# Replacements in an antibody Fv against a YqcC family protein

The surface covered on this target, a YqcC family protein from Cellvibrionales, combined a patch of aromatic and aliphatic side chains with neighbouring polar loops and charged helical residues. All structures and binding outcomes here were computed rather than measured.

Target sequence: MTDKHIAVANVLIDIEAALRELQLWETQPPPPEALASTQPFALDTLSFTQWLQFLFLPRMQQMVHQQAELPANCQIASLAEEYFRAQAVSGEALIIQLRRIDTLLNG

Starting Fv: VH: QVQLVQSGAEVKKPGASVKVSCKAFGYTFTSYDIHWVRQAPGQGLEWVGWISPFNGNTKYAQKFQGRVTMTRDTSISTAYMELSRLRSDDTAVYYCARNVQRFLLSWLDVWGQGTMVTVSS VL: DIQMTQSPSSVSASVGDRVTIACRASQDISIYLNWYQQRPGKAPQLLIYAASTLHSGVPSRFSGSGSGTDFTLTINSLQPEDFATYYCQQSYTALYTFGGGTKLEIK

Predicted structure:
């Protein structure tokens, strides 16, 4: 496991922790057909935080476990900033972690 | 058959409070925010606020801050809006509506039937 | 708060006509604009979300366009059931606001 894969693994843990702190971690998954969306970010079936929890995190965890090539050109933090503009609570706890993973994946 | 069913019409005097209920059917209540929107007779739609049934967080329009309280009871899939210190210009139909979020987008896809609240001496 | 201004406040039209309704936001709201139809004595119903995407079951004679501050709802070939009041609504912030409405009346 490379230093980059280890660093990403640690940030994925922190992303889950941030979702739980904000009370955005769901205990029931969306229906299988919603998870099978072919649209970017599953934008037709999932909210931003559902996409993060049920598609992004599992995919990244799988890539880390398999030592696969990690994606590049990642700007998830800016999407989170836009999402939380319309939410009742500040998303800063999550946005901080998403900036960390963006930096790791873009370097 | 997603449906929101609201409590019946209310007649109140100025200075009283009213509590309107909104019961959800056919979907996971805690997965979607509930918005409240009112409409005075012959007038347009006025947004009052919203509540997350998941964690109880709320946001209110400035006009109602300090007079409105939104709550929920997840055991019976019901949201509530209470408006206090009523005055005659609070006479309106009060709607609840389900908020759907898809990626960064959101909208109100299912509306309750409305609850008429009449405030008169 | 973001103010939403609709014009005209009312319009008279005949079955078969094409009608255009305008909505202007007091600031750039990107595409975070929805349209609702309210028939007399009924609750509002969603027509269009994300400025231009038709809600499921909405007839193709309805269309929406615009981004930023200026938005348009167009109804091609009016039908009797289209005589209603139409509202735009912004979802750019957590504090939703509606336009004042446009009443479409039969001529």
């Amino acid at each position: 496991m490379t230093d980059k894969h280890i660093a990403v693994a640690n940030v994925l843990i922190d992303i889950e922790a941030a979702l739980r702190e904000l009370q955005l971690w769901e205990t029931q998954p969306p229906p299988p057909e919603a998870l099978a969306s072919t649209q970017p970010f599953a934008l037709d079936t999932l909210s931003f935080t559902q996409w993060l929890q049920f598609l992004f995190l599992p995919r990244m965890q799988q890539m880390v476990h398999q030592q696969a090539e990690l994606p590049a050109n990642c700007q998830i933090a800016s999407l989170a900033e836009e999402y939380f503009r319309a939410q009742a609570v500040s998303g800063e706890a999550l946005i901080i972690q998403l900036r960390r993973i963006d930096t790791l994946l873009n370097g | 058959q997603v449906q929101l069913v609201q409590s019946g019409a209310e007649v109140k005097k100025p200075g009283a409070s009213v509590k309107v209920s909104c019961k959800a059917f056919g979907y996971t209540f805690t997965s979607y925010d509930i918005h409240w929107v009112r409409q005075a007779p012959g007038q347009g739609l006025e947004w009052v606020g919203w509540i997350s049934p998941f964690n109880g967080n709320t946001k209110y329009a400035q006009k109602f801050q300090g007079r409105v309280t939104m709550t929920r009871d997840t055991s019976i899939s019901t949201a509530y809006m209470e408006l206090s210190r009523l005055r005659s210009d609070d006479t309106a139909v009060y709607y609840c509506a389900r908020n759907v979020q898809r990626f960064l987008l959101s909208w109100l896809d299912v509306w309750g039937q409305g609850t008429m609240v009449t405030v008169s001496s | 708060d973001i103010q939403m201004t609709q014009s005209p406040s009312s319009v008279s039209a005949s079955v078969g006509d094409r009608v255009t309704i305008a909505c202007r936001a007091s600031q750039d709201i990107s595409i975070y604009l929805n349209w609702y139809q309210q028939r007399p004595g009924k609750a509002p119903q969603l027509l269009i979300y994300a400025a231009s995407t038709l809600h499921s079951g909405v007839p193709s004679r309805f269309s929406g366009s615009g981004s930023g501050t200026d938005f348009t709802l167009t109804i091609n070939s009016l039908q009797p059931e289209d005589f209603a009041t139409y509202y735009c609504q912004q979802s750019y912030t957590a504090l939703y606001t509606f336009g004042g409405g446009t009443k479409l009346e039969i001529k």

HC and LC mark the binder's heavy and light chains, each numbered sequentially; residues without a prefix belong to the target. Each candidate was made from, and compared with, the current lead, initially the starting Fv.

## HC Arg102Val

As a variant of the current lead, HC Arg102Val was a weaker predicted binder. This CDR-H3 arginine had hydrogen-bonded to the Asp44 backbone and lain against Asp44 and Thr45. Valine's short side chain cannot donate that bond, a plausible cause, although the candidate could not be placed reliably on the target.

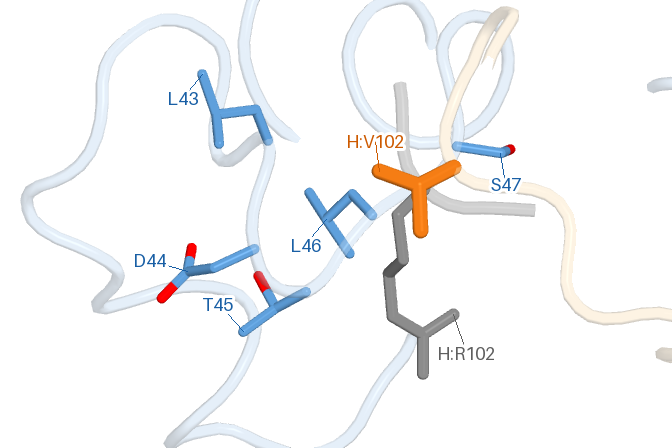
HC Arg102Val laid onto the earlier pose, with the old side chain gray, the new one orange and target Leu43 through Ser47 blue. Dashes in these pictures mark polar contacts in a single prediction; the text counts only contacts that most of the models share.

## HC Asp33Asn, HC Phe103Gly and LC Thr93Asp

Bearing HC Asp33Asn, HC Phe103Gly and LC Thr93Asp, the Fv was predicted to bind less strongly. HC Phe103 in CDR-H3 had nestled among Phe41, Leu43, Phe48 and Leu79, forming backbone hydrogen bonds with Leu46 and Phe48. The other positions had made little or no contact, so losing the ring was the likeliest cause, though no dependable pose emerged.

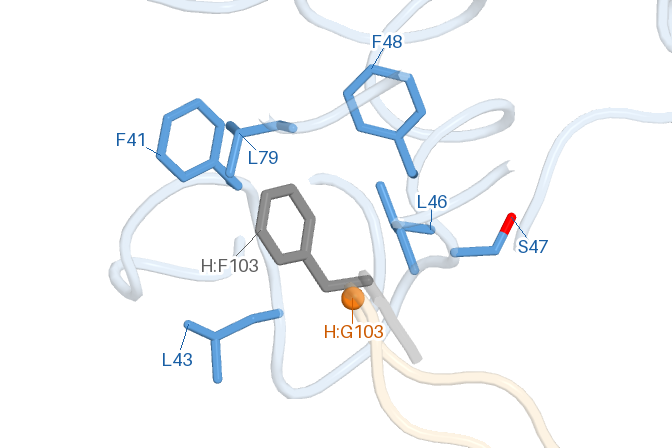
HC Phe103Gly beside target Phe41, Leu43, Phe48 and Leu79.

## HC Trp50Ser and LC Tyr32Asp

With HC Trp50Ser and LC Tyr32Asp, predicted affinity worsened. The CDR-H2 tryptophan had covered Gln87 and Ala88, and the CDR-L1 tyrosine had hydrogen-bonded to Glu82. The new geometry was uncertain, but lost aromatic surface or repulsion between aspartate and Glu82 could have contributed.

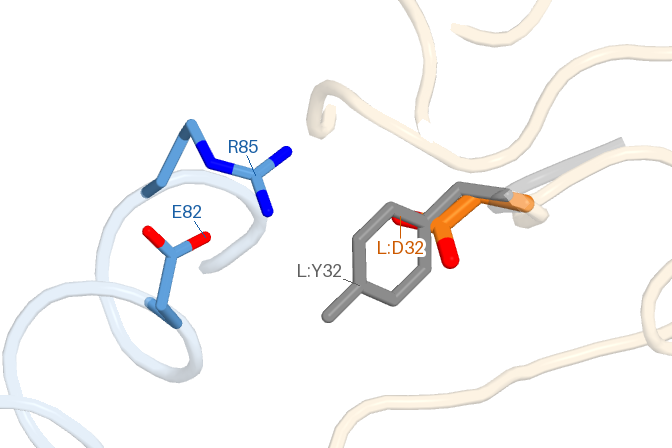
LC Tyr32Asp near target Glu82 and Arg85.

## LC Ser91Phe and LC Tyr92Gln

With LC Ser91Phe and LC Tyr92Gln present, the binder's hold was expected to loosen. In CDR-L3, the serine had grazed Ala86, while the tyrosine had rested on Arg85 and hydrogen-bonded to it through its own backbone. Without a trustworthy pose, crowding by phenylalanine and lost tyrosine packing both remained possible.

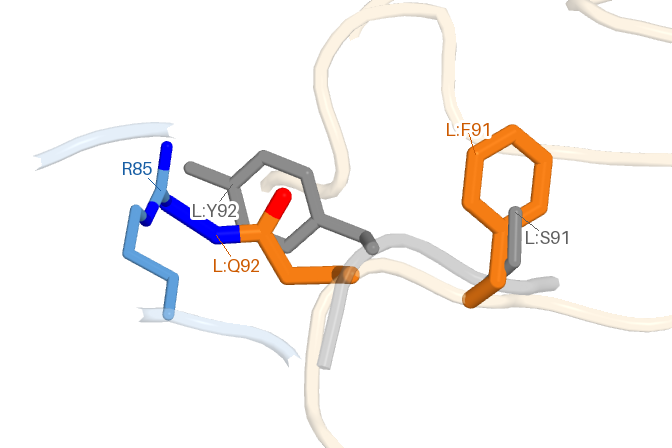
LC Ser91Phe and LC Tyr92Gln near target Arg85.

## HC Phe103Val

HC Phe103Val, placed in the current lead, shifted predicted binding very unfavorably. The complex was not modelled with confidence, but valine probably could not span the pocket between Phe41, Leu43, Phe48 and Leu79. This single replacement suggested that hydrophobicity alone was insufficient there.

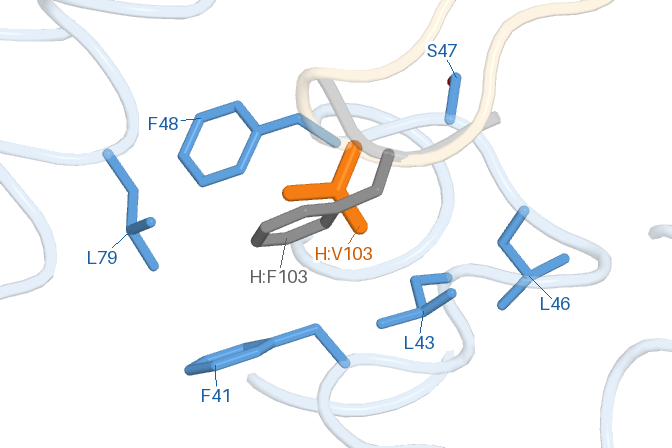
HC Phe103Val among target Phe41, Leu43, Phe48 and Leu79.

## HC Phe103Met and LC Ala94Leu

The variant with HC Phe103Met and LC Ala94Leu was a far weaker predicted binder. Methionine exchanged a flat ring for a flexible chain, while leucine added bulk where the CDR-L3 alanine had met Ala86 and Gln87. Their effects could not be separated, and the new contacts were unresolved.

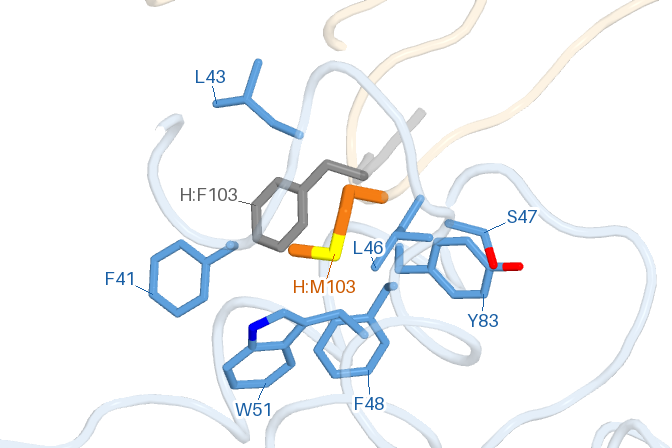
HC Phe103Met with target Phe41, Leu43, Phe48, Trp51 and Tyr83.

## HC Ser106Arg and LC Thr93Asp

Bearing HC Ser106Arg and LC Thr93Asp, the Fv was predicted to bind more strongly and became the current lead. The CDR-H3 serine had made no steady contact; the longer arginine reached Ala86 and hydrogen-bonded to its backbone. LC Asp93, like the threonine, only brushed Arg85 and Ala86.

Nearby, HC Phe103 gained contact with Trp51, and HC Gln101 traded its Tyr83 hydrogen bond for packing against Ser47 and Tyr83. Arginine's reach offered a plausible explanation, but neither replacement was tested alone.

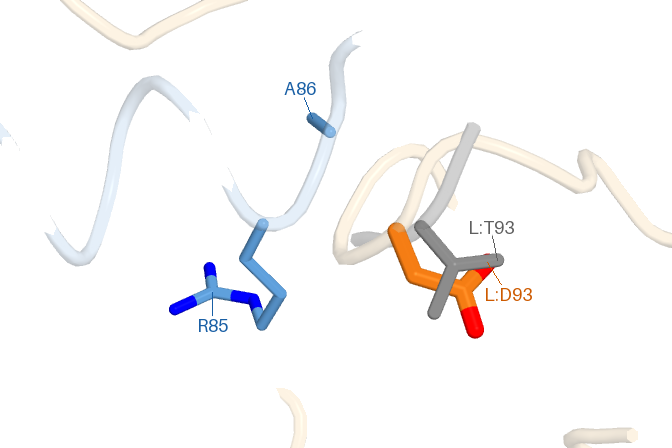
LC Thr93Asp beside target Arg85 and Ala86.

## HC Phe103Met and LC Asp93Ala

After HC Phe103Met and LC Asp93Ala, computed affinity worsened greatly. Methionine still touched Phe41, Leu43 and Phe48 but lost Trp51, Leu79 and the backbone bond to Phe48. LC Ala93 remained peripheral, and HC Phe54 gained contact with Leu24. Incomplete filling of the pocket seemed the likeliest problem.

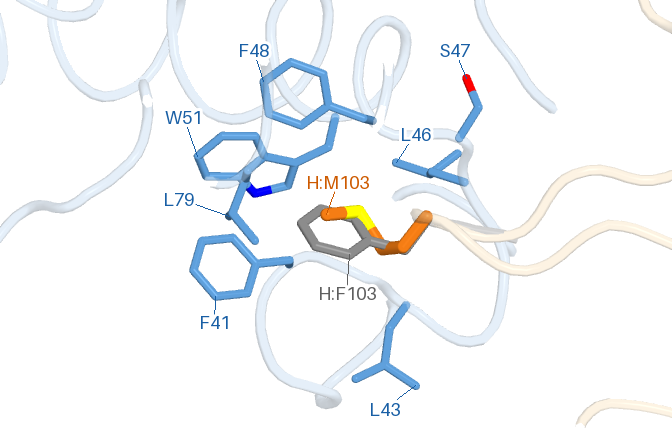
HC Phe103Met among target Phe41, Leu43, Phe48, Trp51 and Leu79.

## HC Phe103Ile and LC Tyr32Glu

With HC Phe103Ile and LC Tyr32Glu present, the modelled hold loosened sharply. No reliable arrangement was found. Branched isoleucine may have fitted the ring's pocket poorly, and glutamate put a negative charge where tyrosine had hydrogen-bonded to acidic Glu82.

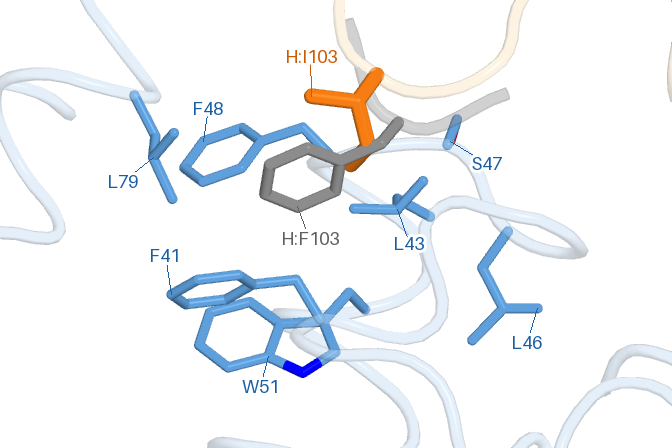
HC Phe103Ile beside target Phe41, Phe48, Trp51 and Leu79.

## HC Tyr32His and HC Pro53Ala

HC Tyr32His and HC Pro53Ala, placed in the current lead, shifted predicted binding favorably and were carried forward. Neither position, in CDR-H1 and CDR-H2 respectively, touched the target steadily before or after. The contacts did not explain the gain.

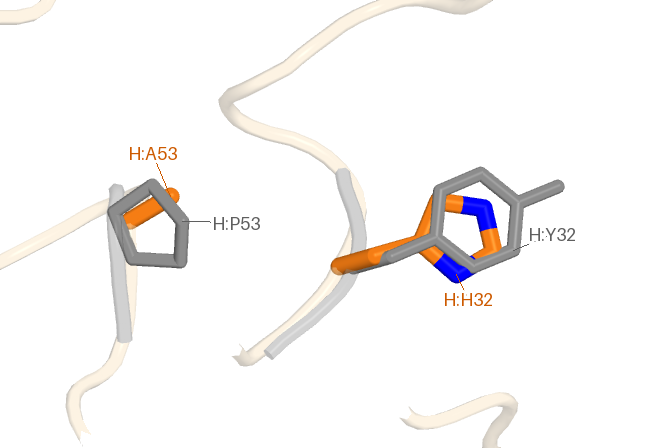
HC Tyr32His and HC Pro53Ala, with no target residue close enough to draw.

## HC Phe103Val, LC Tyr32His and LC Tyr92Asp

The candidate combining HC Phe103Val, LC Tyr32His and LC Tyr92Asp was a far weaker predicted binder. It replaced the pocket ring and the tyrosines facing Glu82 and Arg85, and its placement was uncertain. The valine alone had already been very costly, so little could be inferred about the light-chain changes.

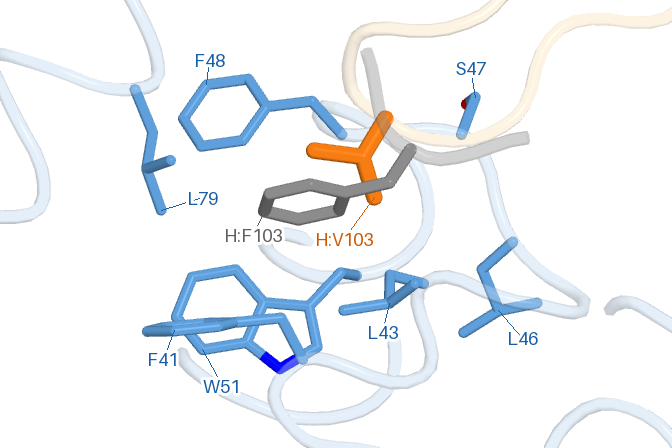
HC Phe103Val with target Phe41, Leu43, Phe48, Trp51 and Leu79.

## HC Gln101Asn

Bearing HC Gln101Asn, the Fv was predicted to bind with about unchanged strength, and the current lead stayed. The shorter CDR-H3 amide kept Ser47 but no longer reached Tyr83, suggesting that this particular contact contributed little.

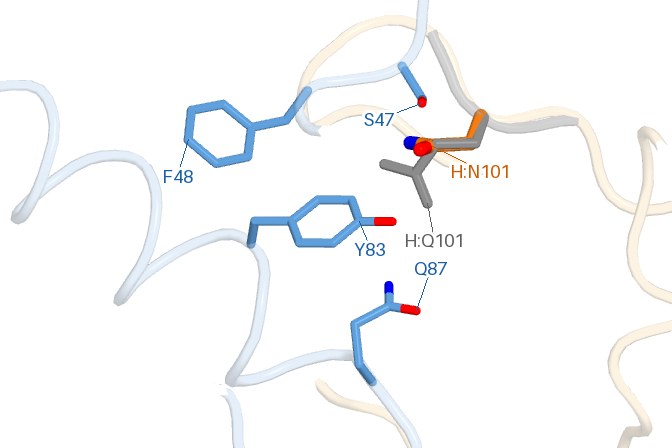
HC Gln101Asn near target Ser47, Phe48, Tyr83 and Gln87.

## HC Ile34Met, HC Leu108Met and LC His55Tyr

With HC Ile34Met, HC Leu108Met and LC His55Tyr, predicted affinity improved, and all three were kept. These CDR-H1, CDR-H3 and CDR-L2 positions had no steady target contact in either form. Elsewhere, HC Asn57 gained packing against Val89, HC Gln101 a hydrogen bond to Gln87, and LC Tyr96 one to the Ala86 backbone. The replacements may have acted indirectly by adjusting the loops.

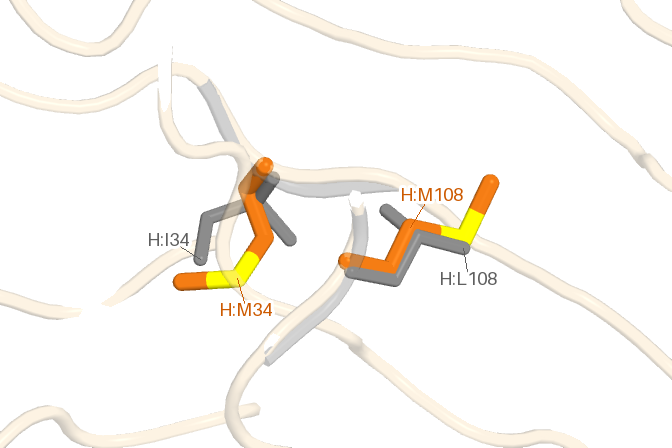
HC Ile34Met and HC Leu108Met, with no target residue near enough to show.

## HC Asn55Val and HC Leu104Tyr

With HC Asn55Val and HC Leu104Tyr present, the hold was expected to loosen greatly. The CDR-H2 asparagine had hydrogen-bonded to the Gln23 backbone, and the CDR-H3 leucine had sat among Phe48, Leu79, Glu82 and Tyr83. Tyrosine may have been too large, or valine awkward for its loop; no credible pose distinguished these possibilities.

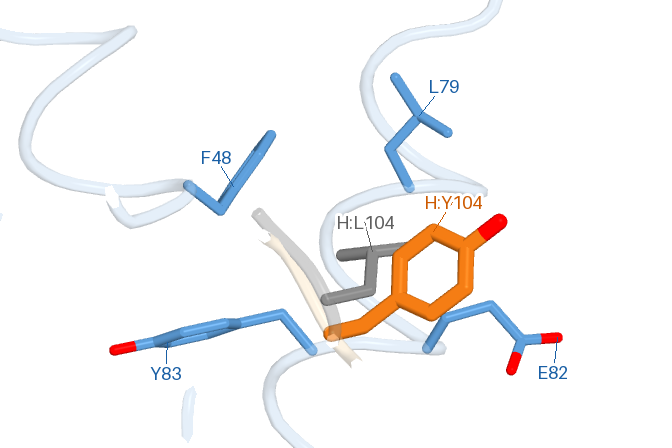
HC Leu104Tyr among target Phe48, Leu79, Glu82 and Tyr83.

## HC Phe103Met

HC Phe103Met, placed alone in the current lead, shifted computed binding very unfavorably. Contacts with Trp51 and Leu79 and the backbone bond to Phe48 again disappeared. HC Leu104 also lost Phe48, and LC Tyr96 its Ala86 bond. The ring thus appeared both to fill the pocket and to support surrounding contacts.

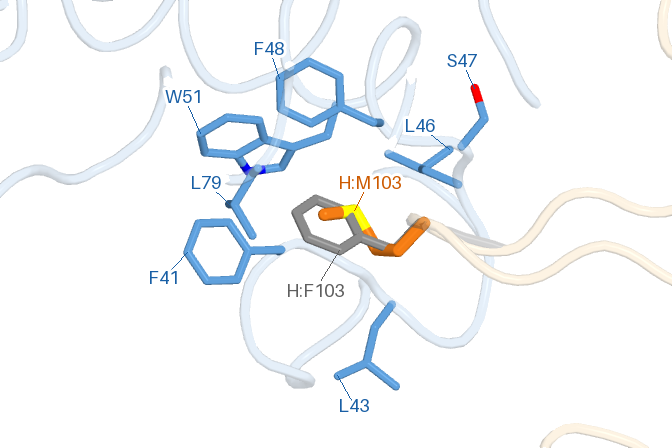
HC Phe103Met beside target Phe41, Leu46, Phe48, Trp51 and Leu79.

## HC Asn55Gly

As a variant of the current lead, HC Asn55Gly was a stronger predicted binder and was carried forward. Glycine gave up the Gln23 hydrogen bond and only skimmed that residue, while HC Phe54 gained packing against Leu24 and LC Tyr96 lost its Ala86 bond. Glycine permits backbone angles difficult for residues such as valine, which may have let the neighbouring ring settle.

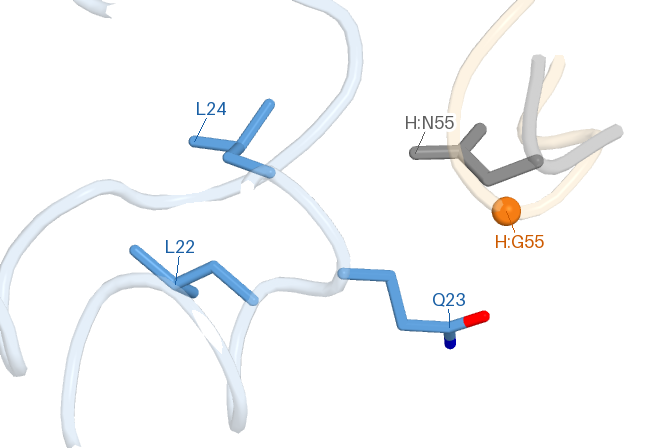
HC Asn55Gly near target Leu22, Gln23 and Leu24.

## HC Gln101Phe and HC Phe103Met

Bearing HC Gln101Phe and HC Phe103Met, the Fv was predicted to bind much less strongly. Phenylalanine could not reproduce the glutamine's hydrogen bond to Gln87, but methionine alone had already caused a large loss. With the pose uncertain, the effect of HC Gln101Phe remained unknown.

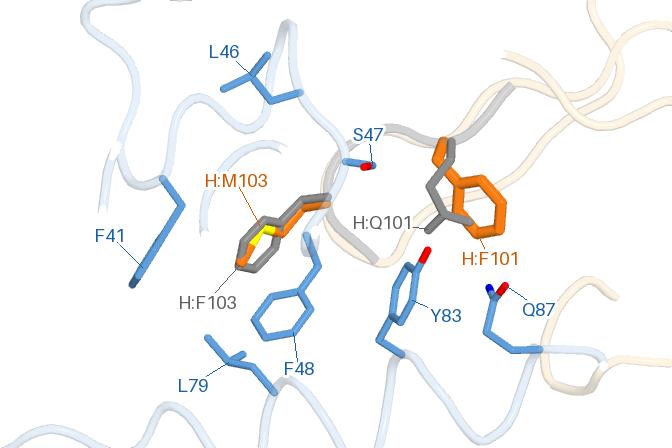
HC Gln101Phe and HC Phe103Met with target Phe41, Phe48, Tyr83 and Gln87.

## HC Asn57Arg

After HC Asn57Arg, predicted affinity was roughly maintained, and the replacement was not kept. This CDR-H2 arginine preserved packing against Val89 and added a hydrogen bond to the Leu22 backbone. The cost of ordering and desolvating a long, charged side chain may have offset that bond.

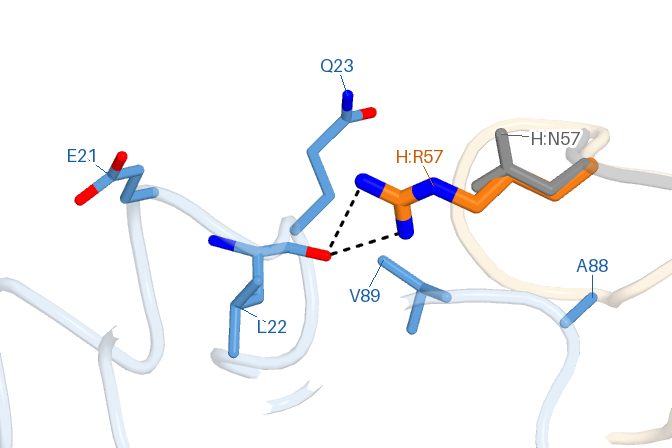
HC Asn57Arg near target Glu21, Leu22, Gln23, Ala88 and Val89.

## The resulting design and what the target favored

The best design overall was the lead established by HC Asn55Gly, predicted to bind far better than the start. It also carried HC Tyr32His, HC Ile34Met, HC Pro53Ala, HC Ser106Arg, HC Leu108Met, LC His55Tyr and LC Thr93Asp.

Final Fv: VH: QVQLVQSGAEVKKPGASVKVSCKAFGYTFTSHDMHWVRQAPGQGLEWVGWISAFGGNTKYAQKFQGRVTMTRDTSISTAYMELSRLRSDDTAVYYCARNVQRFLLRWMDVWGQGTMVTVSS VL: DIQMTQSPSSVSASVGDRVTIACRASQDISIYLNWYQQRPGKAPQLLIYAASTLYSGVPSRFSGSGSGTDFTLTINSLQPEDFATYYCQQSYDALYTFGGGTKLEIK

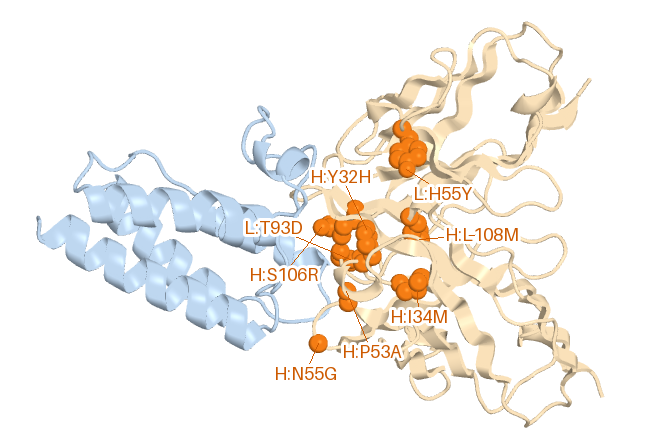
The final complex, with the target pale blue, the binder pale orange and side chains differing from the start as orange spheres.

Above all, the predictions favored HC Phe103 in the pocket formed by Phe41, Leu43, Phe48, Trp51 and Leu79, with its backbone bonded to Leu46 and Phe48. Beside it, they favored the long hydrogen-bond donor HC Arg102 toward Asp44. Evidence from combined replacements also supported keeping aliphatic HC Leu104, aromatic HC Trp50, LC Tyr32 and LC Tyr92, and small LC Ala94.

Predicted gains came around this core: flexible HC Gly55, the pair that brought HC Arg106 to Ala86, and grouped changes outside direct contact. The predictions argued against nonaromatic substitutes for HC Phe103, even hydrophobic ones, and more tentatively against acids facing Glu82 or extra bulk at HC Leu104.